Side chains at the interface of a minibinder and a gp18 domain protein

An arginine on one of our target's strands meets the binder with both its charge and its long side chain, forming a salt bridge with one glutamate while lying against another. The target is a cyanophage baseplate Pam3 plug gp18 domain-containing protein from Acetobacteraceae, and we may be looking at just one domain of it.

Here is the target: MADLFTFQPDPQSLPPFQFQTSFAEGLRSLSFYWNAAGERWYMNIQDSTGTTLLYAPLIASPVGYDINLIRSISSSSLIYREANQVFEVTV

And here is the starting minibinder, 89 residues long: PSEETLRELERRLREFAKEIAKEKDPKKLIKAGKKFISEVLAGFFPNNPEKYEKHARILNRAVEKEKPKSPLELVEMLIILFENFAADQ

Predicted starting complex, target first:
Amino acid sequence: MADLFTFQPDPQSLPPFQFQTSFAEGLRSLSFYWNAAGERWYMNIQDSTGTTLLYAPLIASPVGYDINLIRSISSSSLIYREANQVFEVTV
Amino acid sequence: PSEETLRELERRLREFAKEIAKEKDPKKLIKAGKKFISEVLAGFFPNNPEKYEKHARILNRAVEKEKPKSPLELVEMLIILFENFAADQ
């Protein structure tokens, strides 16, 4: 069962996009920042102490192919479905 | 994939990062990324052209769509892409 979090980015909107969810390893905070030089979003994933576990480019999964964004830091999965503008988190 | 295969992929990624570190042309970055993908996939599928072509299409399209603008962005993307690719093998 996947938890769903809407992300509909607008580069002209400036508030940081954030949500919290649990991975298998515990509570995580995800923040998304626009990198103006790269013209792309980056994700910052922190544990409950505020320590950054991953700072990486947001890569969307194309239709029919899943790209798990958090394999290096978790046994859970985080997938961004660009077509639906939603993150899917599977613990 | 075996631990040996994963260590070799990590080694190739570190070497690629050094080779591309000063490249600033986005078109050359995409071309270099595709060459790296081709070399890695040839190692995984030396005798399976169908799997080679399937994964080459997927990974090349991802790099083309994401259009990394710096060597660091390119390497960070390749790490994510190949971590997923290796786990699926």

That arginine is Arg40. The site also includes the target's Tyr42, Pro57, Ile59, Tyr65 and Ile67, and the binder covers it with helices 3 and 4. All structures and outcomes here are computed by a model that assesses the interface, and none is measured. We compare each variant with the reference, the best design so far. Mutations are always in the binder.

1. We begin in helix 4 with Met77Gln, at a methionine that rests on the target's Ile59. Predicted affinity falls sharply. The model cannot place this binder with confidence, so we have no new contacts to inspect, but a polar amide probably suits this hydrophobic spot poorly.

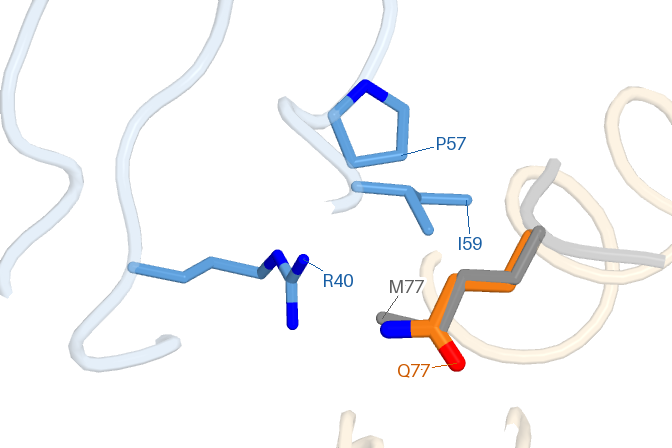
Met77Gln, with the old side chain in gray, the new one in orange, and the target's Arg40, Pro57 and Ile59 in blue. In every panel, a dashed line is a polar contact in that particular model; the text counts only contacts that most of the models share.

2. Ile80Phe changes a residue one turn along, which also lies against the target's Ile59. The mutation is predicted to be strongly deleterious. No reliable arrangement of the complex emerges, perhaps because the ring needs more room than the isoleucine leaves.

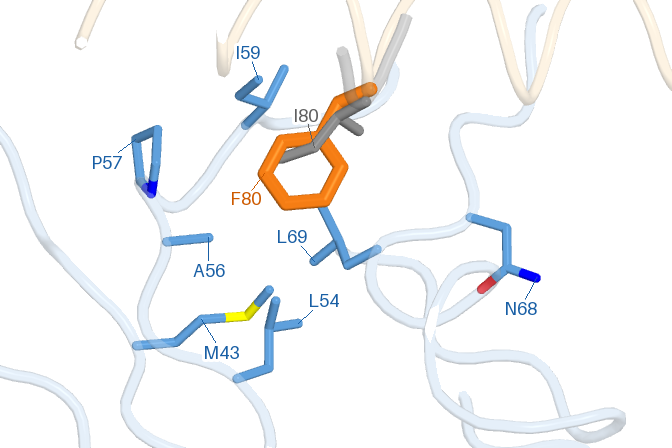
Ile80Phe among the target's Pro57, Ile59 and Leu69.

3. Glu83Asn replaces a glutamate that only grazes the target's Arg71 and Ser72. The predicted effect is negative. The binder's placement becomes uncertain, and we can only suspect that a negative charge near Arg71 is useful even without close contact.

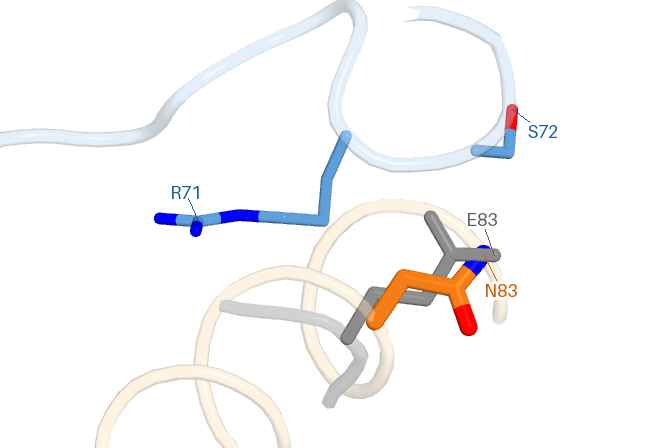
Glu83Asn beside the target's Arg71 and Ser72.

4. Lys69Ser is in the loop between helices 3 and 4, where the lysine leans on the target's Gly38 and forms a salt bridge with its Glu39. This is predicted to be neutral. Serine just brushes the target's Ala37 and Gly38, while binder Glu73 gains a hydrogen bond to target Tyr42. The salt bridge seems dispensable, or its loss is offset.

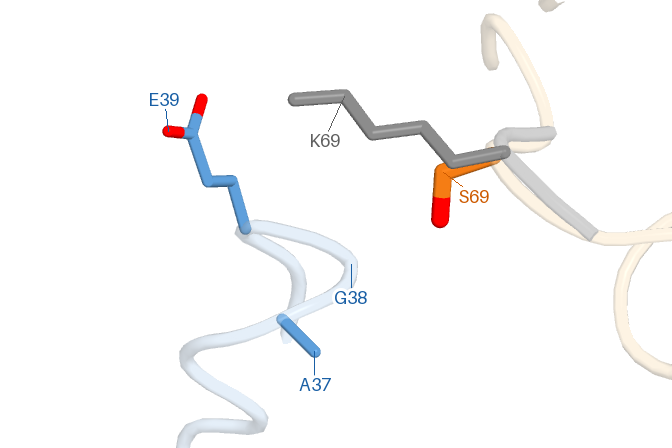
Lys69Ser with the target's Ala37, Gly38 and Glu39.

5. With Ile80Tyr we return to an isoleucine that sits on the target's Ile59. By the model, this variant is much less likely to bind. It has no dependable structure, and since both aromatic replacements fare alike, ring bulk is a likelier cause than the hydroxyl.

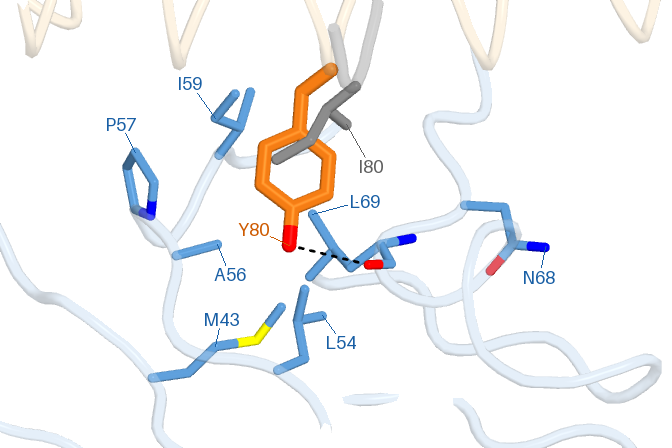
Ile80Tyr among the target's Pro57, Ile59 and Leu69.

6. Ile58Phe takes us to helix 3, where the isoleucine contacts the target's Tyr65. Predicted affinity is essentially unchanged. Phenylalanine keeps that contact and reaches the target's Pro62, and the binder's His55 and Leu59 settle against Tyr65, the histidine with a hydrogen bond. Extra contacts need not improve a prediction.

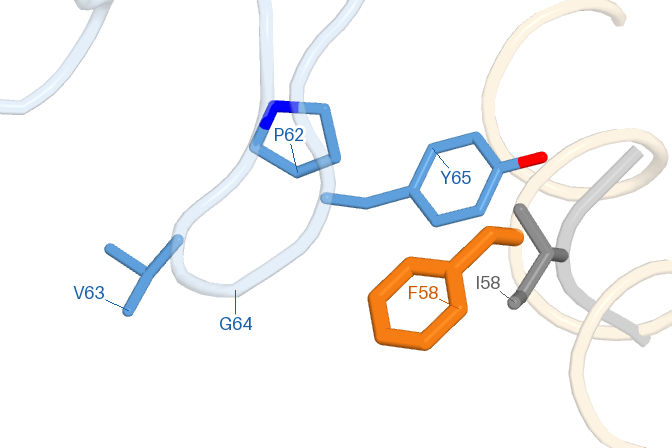
Ile58Phe alongside the target's Pro62 and Tyr65.

7. Met77Phe puts a ring in place of the methionine on the target's Ile59. It is predicted to destabilize the complex severely, and the model finds no convincing fit. Taken with the glutamine result, this suggests that position 77 needs a side chain both hydrophobic and slender or flexible.

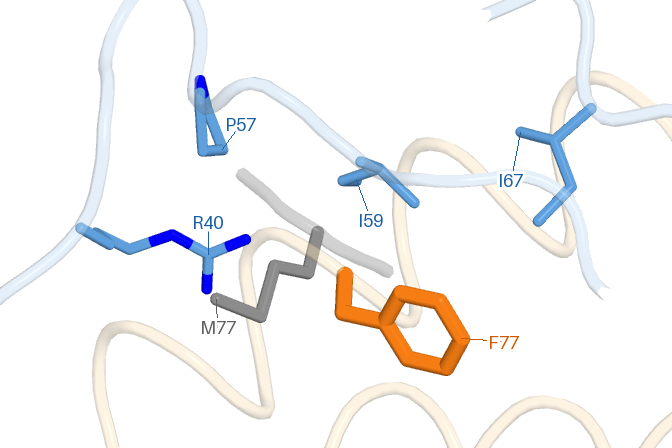
Met77Phe facing the target's Arg40, Pro57, Ile59 and Ile67.

8. Leu59Tyr alters a helix 3 leucine in marginal contact with the target's Tyr65. Predicted affinity falls. The binding geometry is too uncertain to show why, although the larger side chain might crowd its neighbors. Our reference is still the starting design.

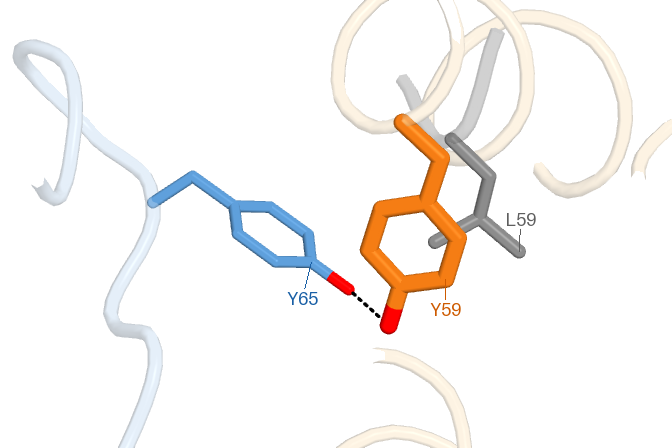
Leu59Tyr near the target's Tyr65.

9. Glu76Met replaces a helix 4 glutamate that hydrogen-bonds to the target's Tyr42 and touches its Pro57. The predicted effect is strongly positive, and this variant becomes the reference. Methionine lies against both residues. Binder Glu73 now contacts Tyr42 and supplies the hydrogen bond, and binder Met77 reaches Pro57, though Lys69 loses its salt bridge to target Glu39. The two rings probably favor a nonpolar partner at position 76.

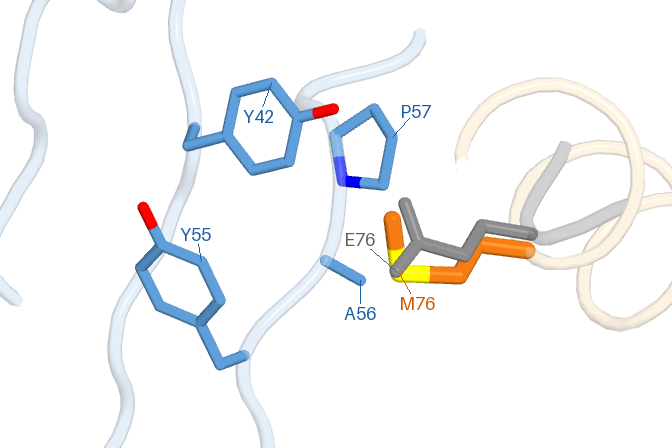
Glu76Met beside the target's Tyr42 and Pro57.

10. Glu15Lys reverses a charge on helix 1, at a position with no lasting target contact. The predicted effect is neutral. Lysine makes no steady contact either, which presumably explains the indifference, and we keep the glutamate.

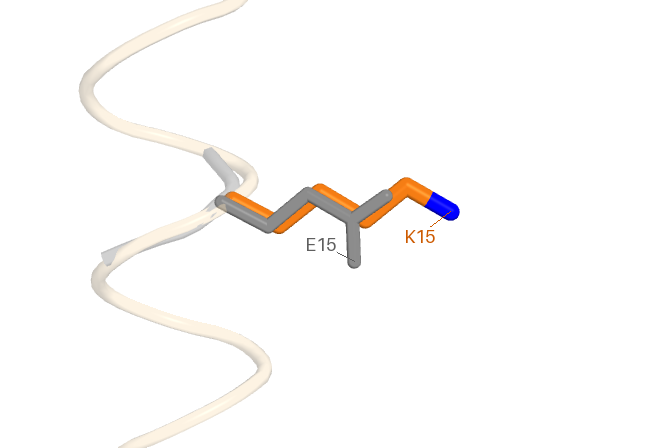
Glu15Lys, with no target residue close enough to draw.

11. Glu66Asp shortens a helix 3 residue that holds the target's Arg40 through packing, a salt bridge and a backbone hydrogen bond. It also touches target Ile59 and hydrogen-bonds to the backbone of target Ala60. Predicted affinity falls steeply. Aspartate retains the Arg40 interactions but loses Ile59 and Ala60, and new salt bridges elsewhere do not compensate. With the charge conserved, reach is the likely issue.

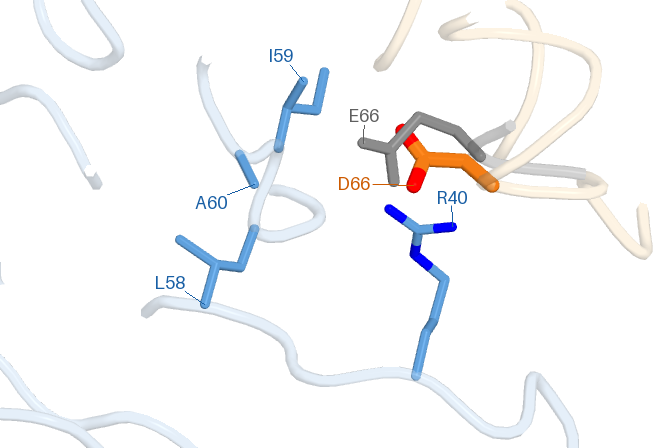
Glu66Asp with the target's Arg40, Ile59 and Ala60.

12. Ala62Val enlarges a helix 3 alanine that has no consistent contact with the target. The mutation is predicted to be beneficial, and we carry it forward. Valine reaches the target's Pro62 and Ile67, plausibly filling a small hydrophobic gap. The binder's His55 and Leu59 also engage target Tyr65, while Glu66 gives up its backbone hydrogen bond to target Arg40.

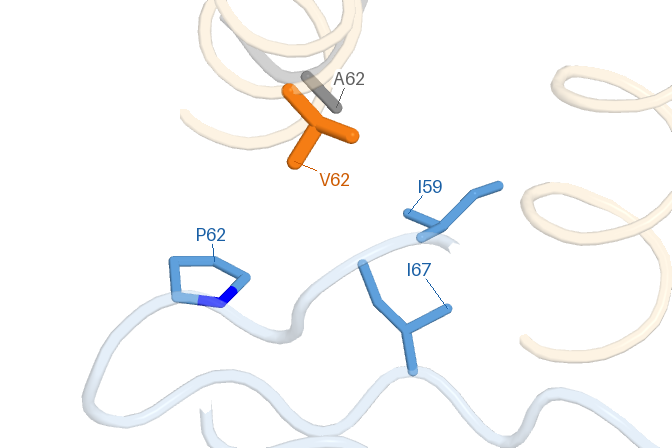
Ala62Val among the target's Ile59, Pro62 and Ile67.

13. Phe85Ala removes a helix 4 ring that only skims the target's Tyr65. This is predicted to stabilize the complex, so it joins the reference. Alanine is just as peripheral, but binder Lys54 now meets Tyr65, and binder Asn84 hydrogen-bonds to target Arg71. Meanwhile Val62 loses its new contacts, and Glu66 leaves target Ile59. Removing the ring may let the helices resettle, though these mixed changes give no clear explanation.

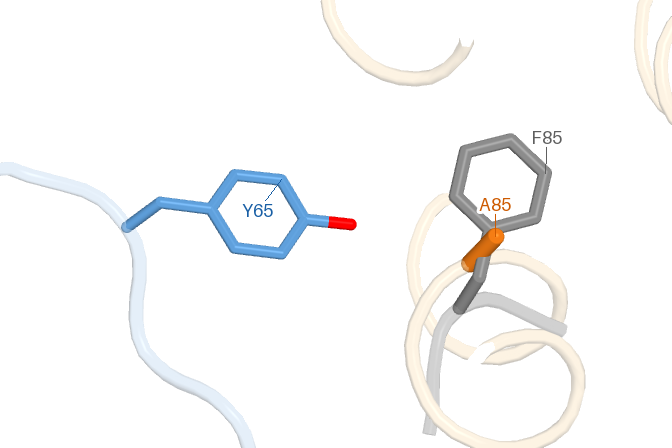
Phe85Ala near the target's Tyr65.

14. Ser38Arg is on helix 2, where the serine makes no persistent target contact. By the model, binding is about as likely as before, and the reference stands. The arginine also stays off the target. Binder Val62 and Glu66 recover the packing they just lost, apparently to little effect.

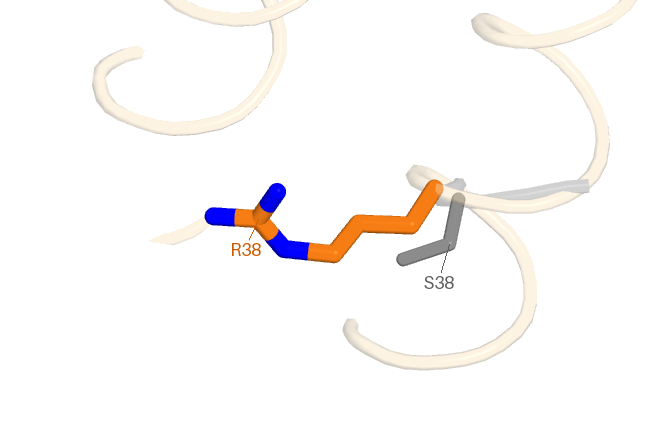
Ser38Arg, with no target residue near enough to appear.

15. Asn84Trp changes a helix 4 asparagine that nestles against the target's Ile67 and Asn68, hydrogen-bonding to the Asn68 backbone and to target Arg71. The predicted effect is strongly negative. Tryptophan keeps Ile67 and picks up target Asp66, including its backbone, but loses the original hydrogen bonds. The binder's Lys54 and His55 also leave target Tyr65. A small amide probably fits this loop in a way the bulky indole cannot.

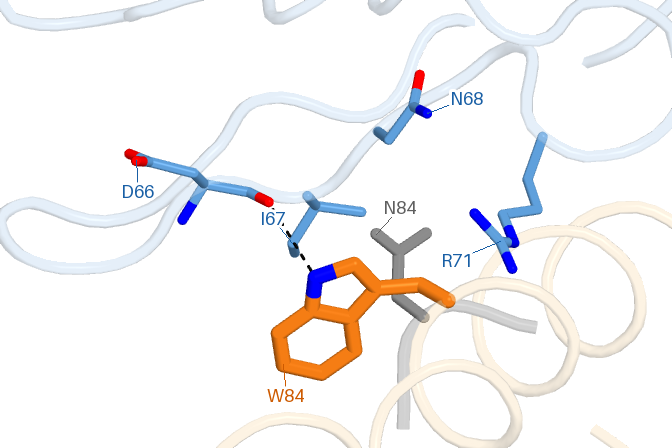
Asn84Trp with the target's Asp66, Ile67, Asn68 and Arg71.

16. Ile58Tyr revisits the isoleucine that leans on the target's Tyr65. Predicted affinity holds roughly level, so the isoleucine stays. Like phenylalanine, tyrosine touches both Tyr65 and target Pro62, and the binder's Val62 and Glu66 gain contacts too. This position seems to have room for a ring without needing one.

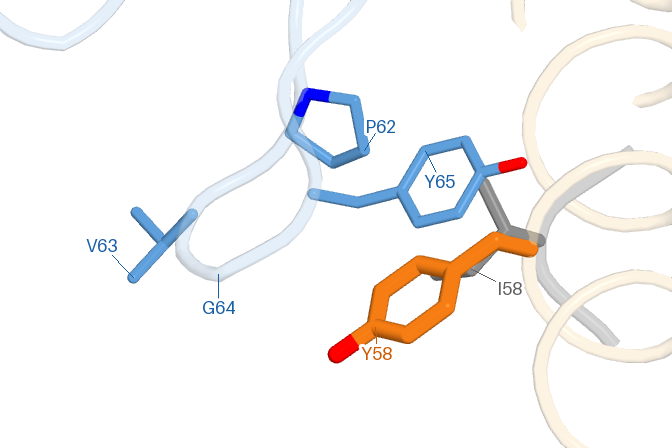
Ile58Tyr alongside the target's Pro62 and Tyr65.

17. Lys31Glu reverses the charge of a helix 2 lysine with no regular partner on the target. It is predicted to be neutral and is not kept. Glutamate finds no partner either, so charge here probably matters little.

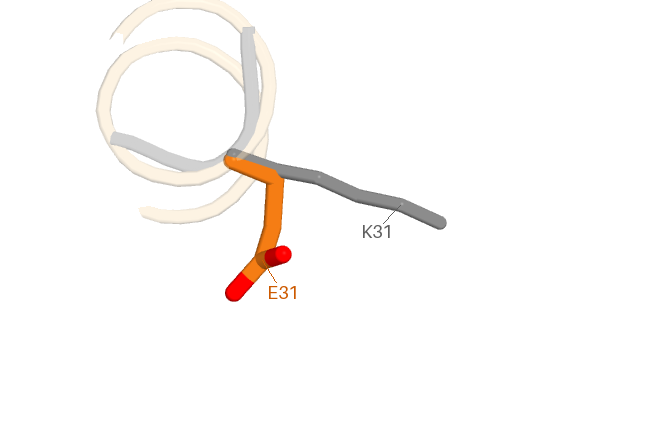
Lys31Glu, with no target residue within drawing range.

18. Glu73Lys reverses a charge on helix 4, where the glutamate lies against the target's Arg40 and Tyr42 and hydrogen-bonds to the tyrosine. The mutation is predicted to be highly deleterious. Lysine still touches Tyr42 but loses the hydrogen bond, and both it and binder Met77 part from Arg40. Repulsion from the arginine is a likely cause, and the restored salt bridge from Lys69 to target Glu39 does not offset it.

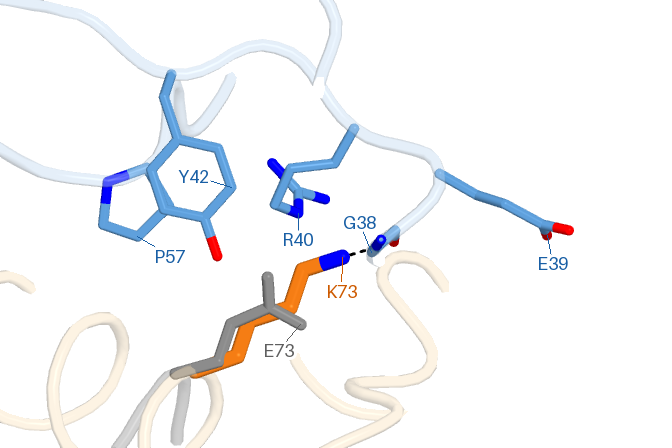
Glu73Lys facing the target's Glu39, Arg40 and Tyr42.

The best design overall is variant 13, which carries Ala62Val, Glu76Met and Phe85Ala and is predicted to bind far better than the start.

Its sequence is: PSEETLRELERRLREFAKEIAKEKDPKKLIKAGKKFISEVLAGFFPNNPEKYEKHARILNRVVEKEKPKSPLELVMMLIILFENAAADQ

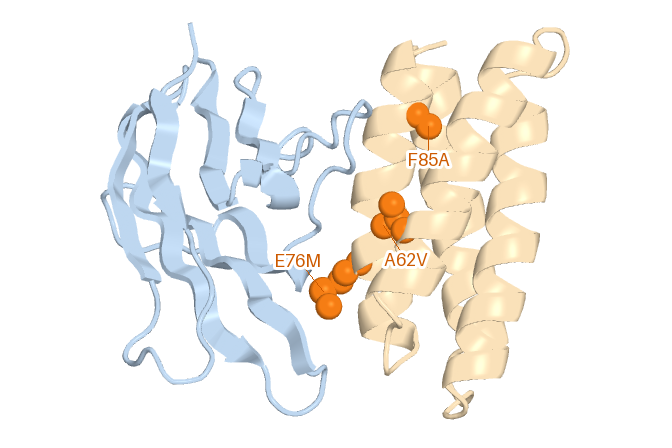
The whole final complex, with the target in pale blue, the binder in pale orange, and the side chains that differ from the start as orange spheres.

So what does this target want? The predictions favor nonpolar, nonaromatic side chains along helix 4: Met76 on the target's Tyr42 and Pro57, with Met77 and Ile80 on its Ile59. Around them they favor particular polar residues: the full length of Glu66 at target Arg40, Glu73 by Arg40 and Tyr42, Glu83 near target Arg71, and the compact Asn84 at the target's Asn68 backbone. They also prefer valine at binder position 62 and alanine at 85, for less certain reasons.

The binder's Lys54, His55 and Ile58 gather around target Tyr65, and position 58 accepts aromatic rings as well. Binder Leu81 on target Ile67 and the salt bridge from binder Lys65 to target Glu82 are part of the interface too, but remain untested. The Lys69 salt bridge and the positions sampled on helices 1 and 2 appear to matter little.

What the predictions argue against is a large ring at binder position 59, 77, 80 or 84, a polar amide at 77 or 83, a shortened acid at 66, and a positive charge at 73, next to the arginine where we began.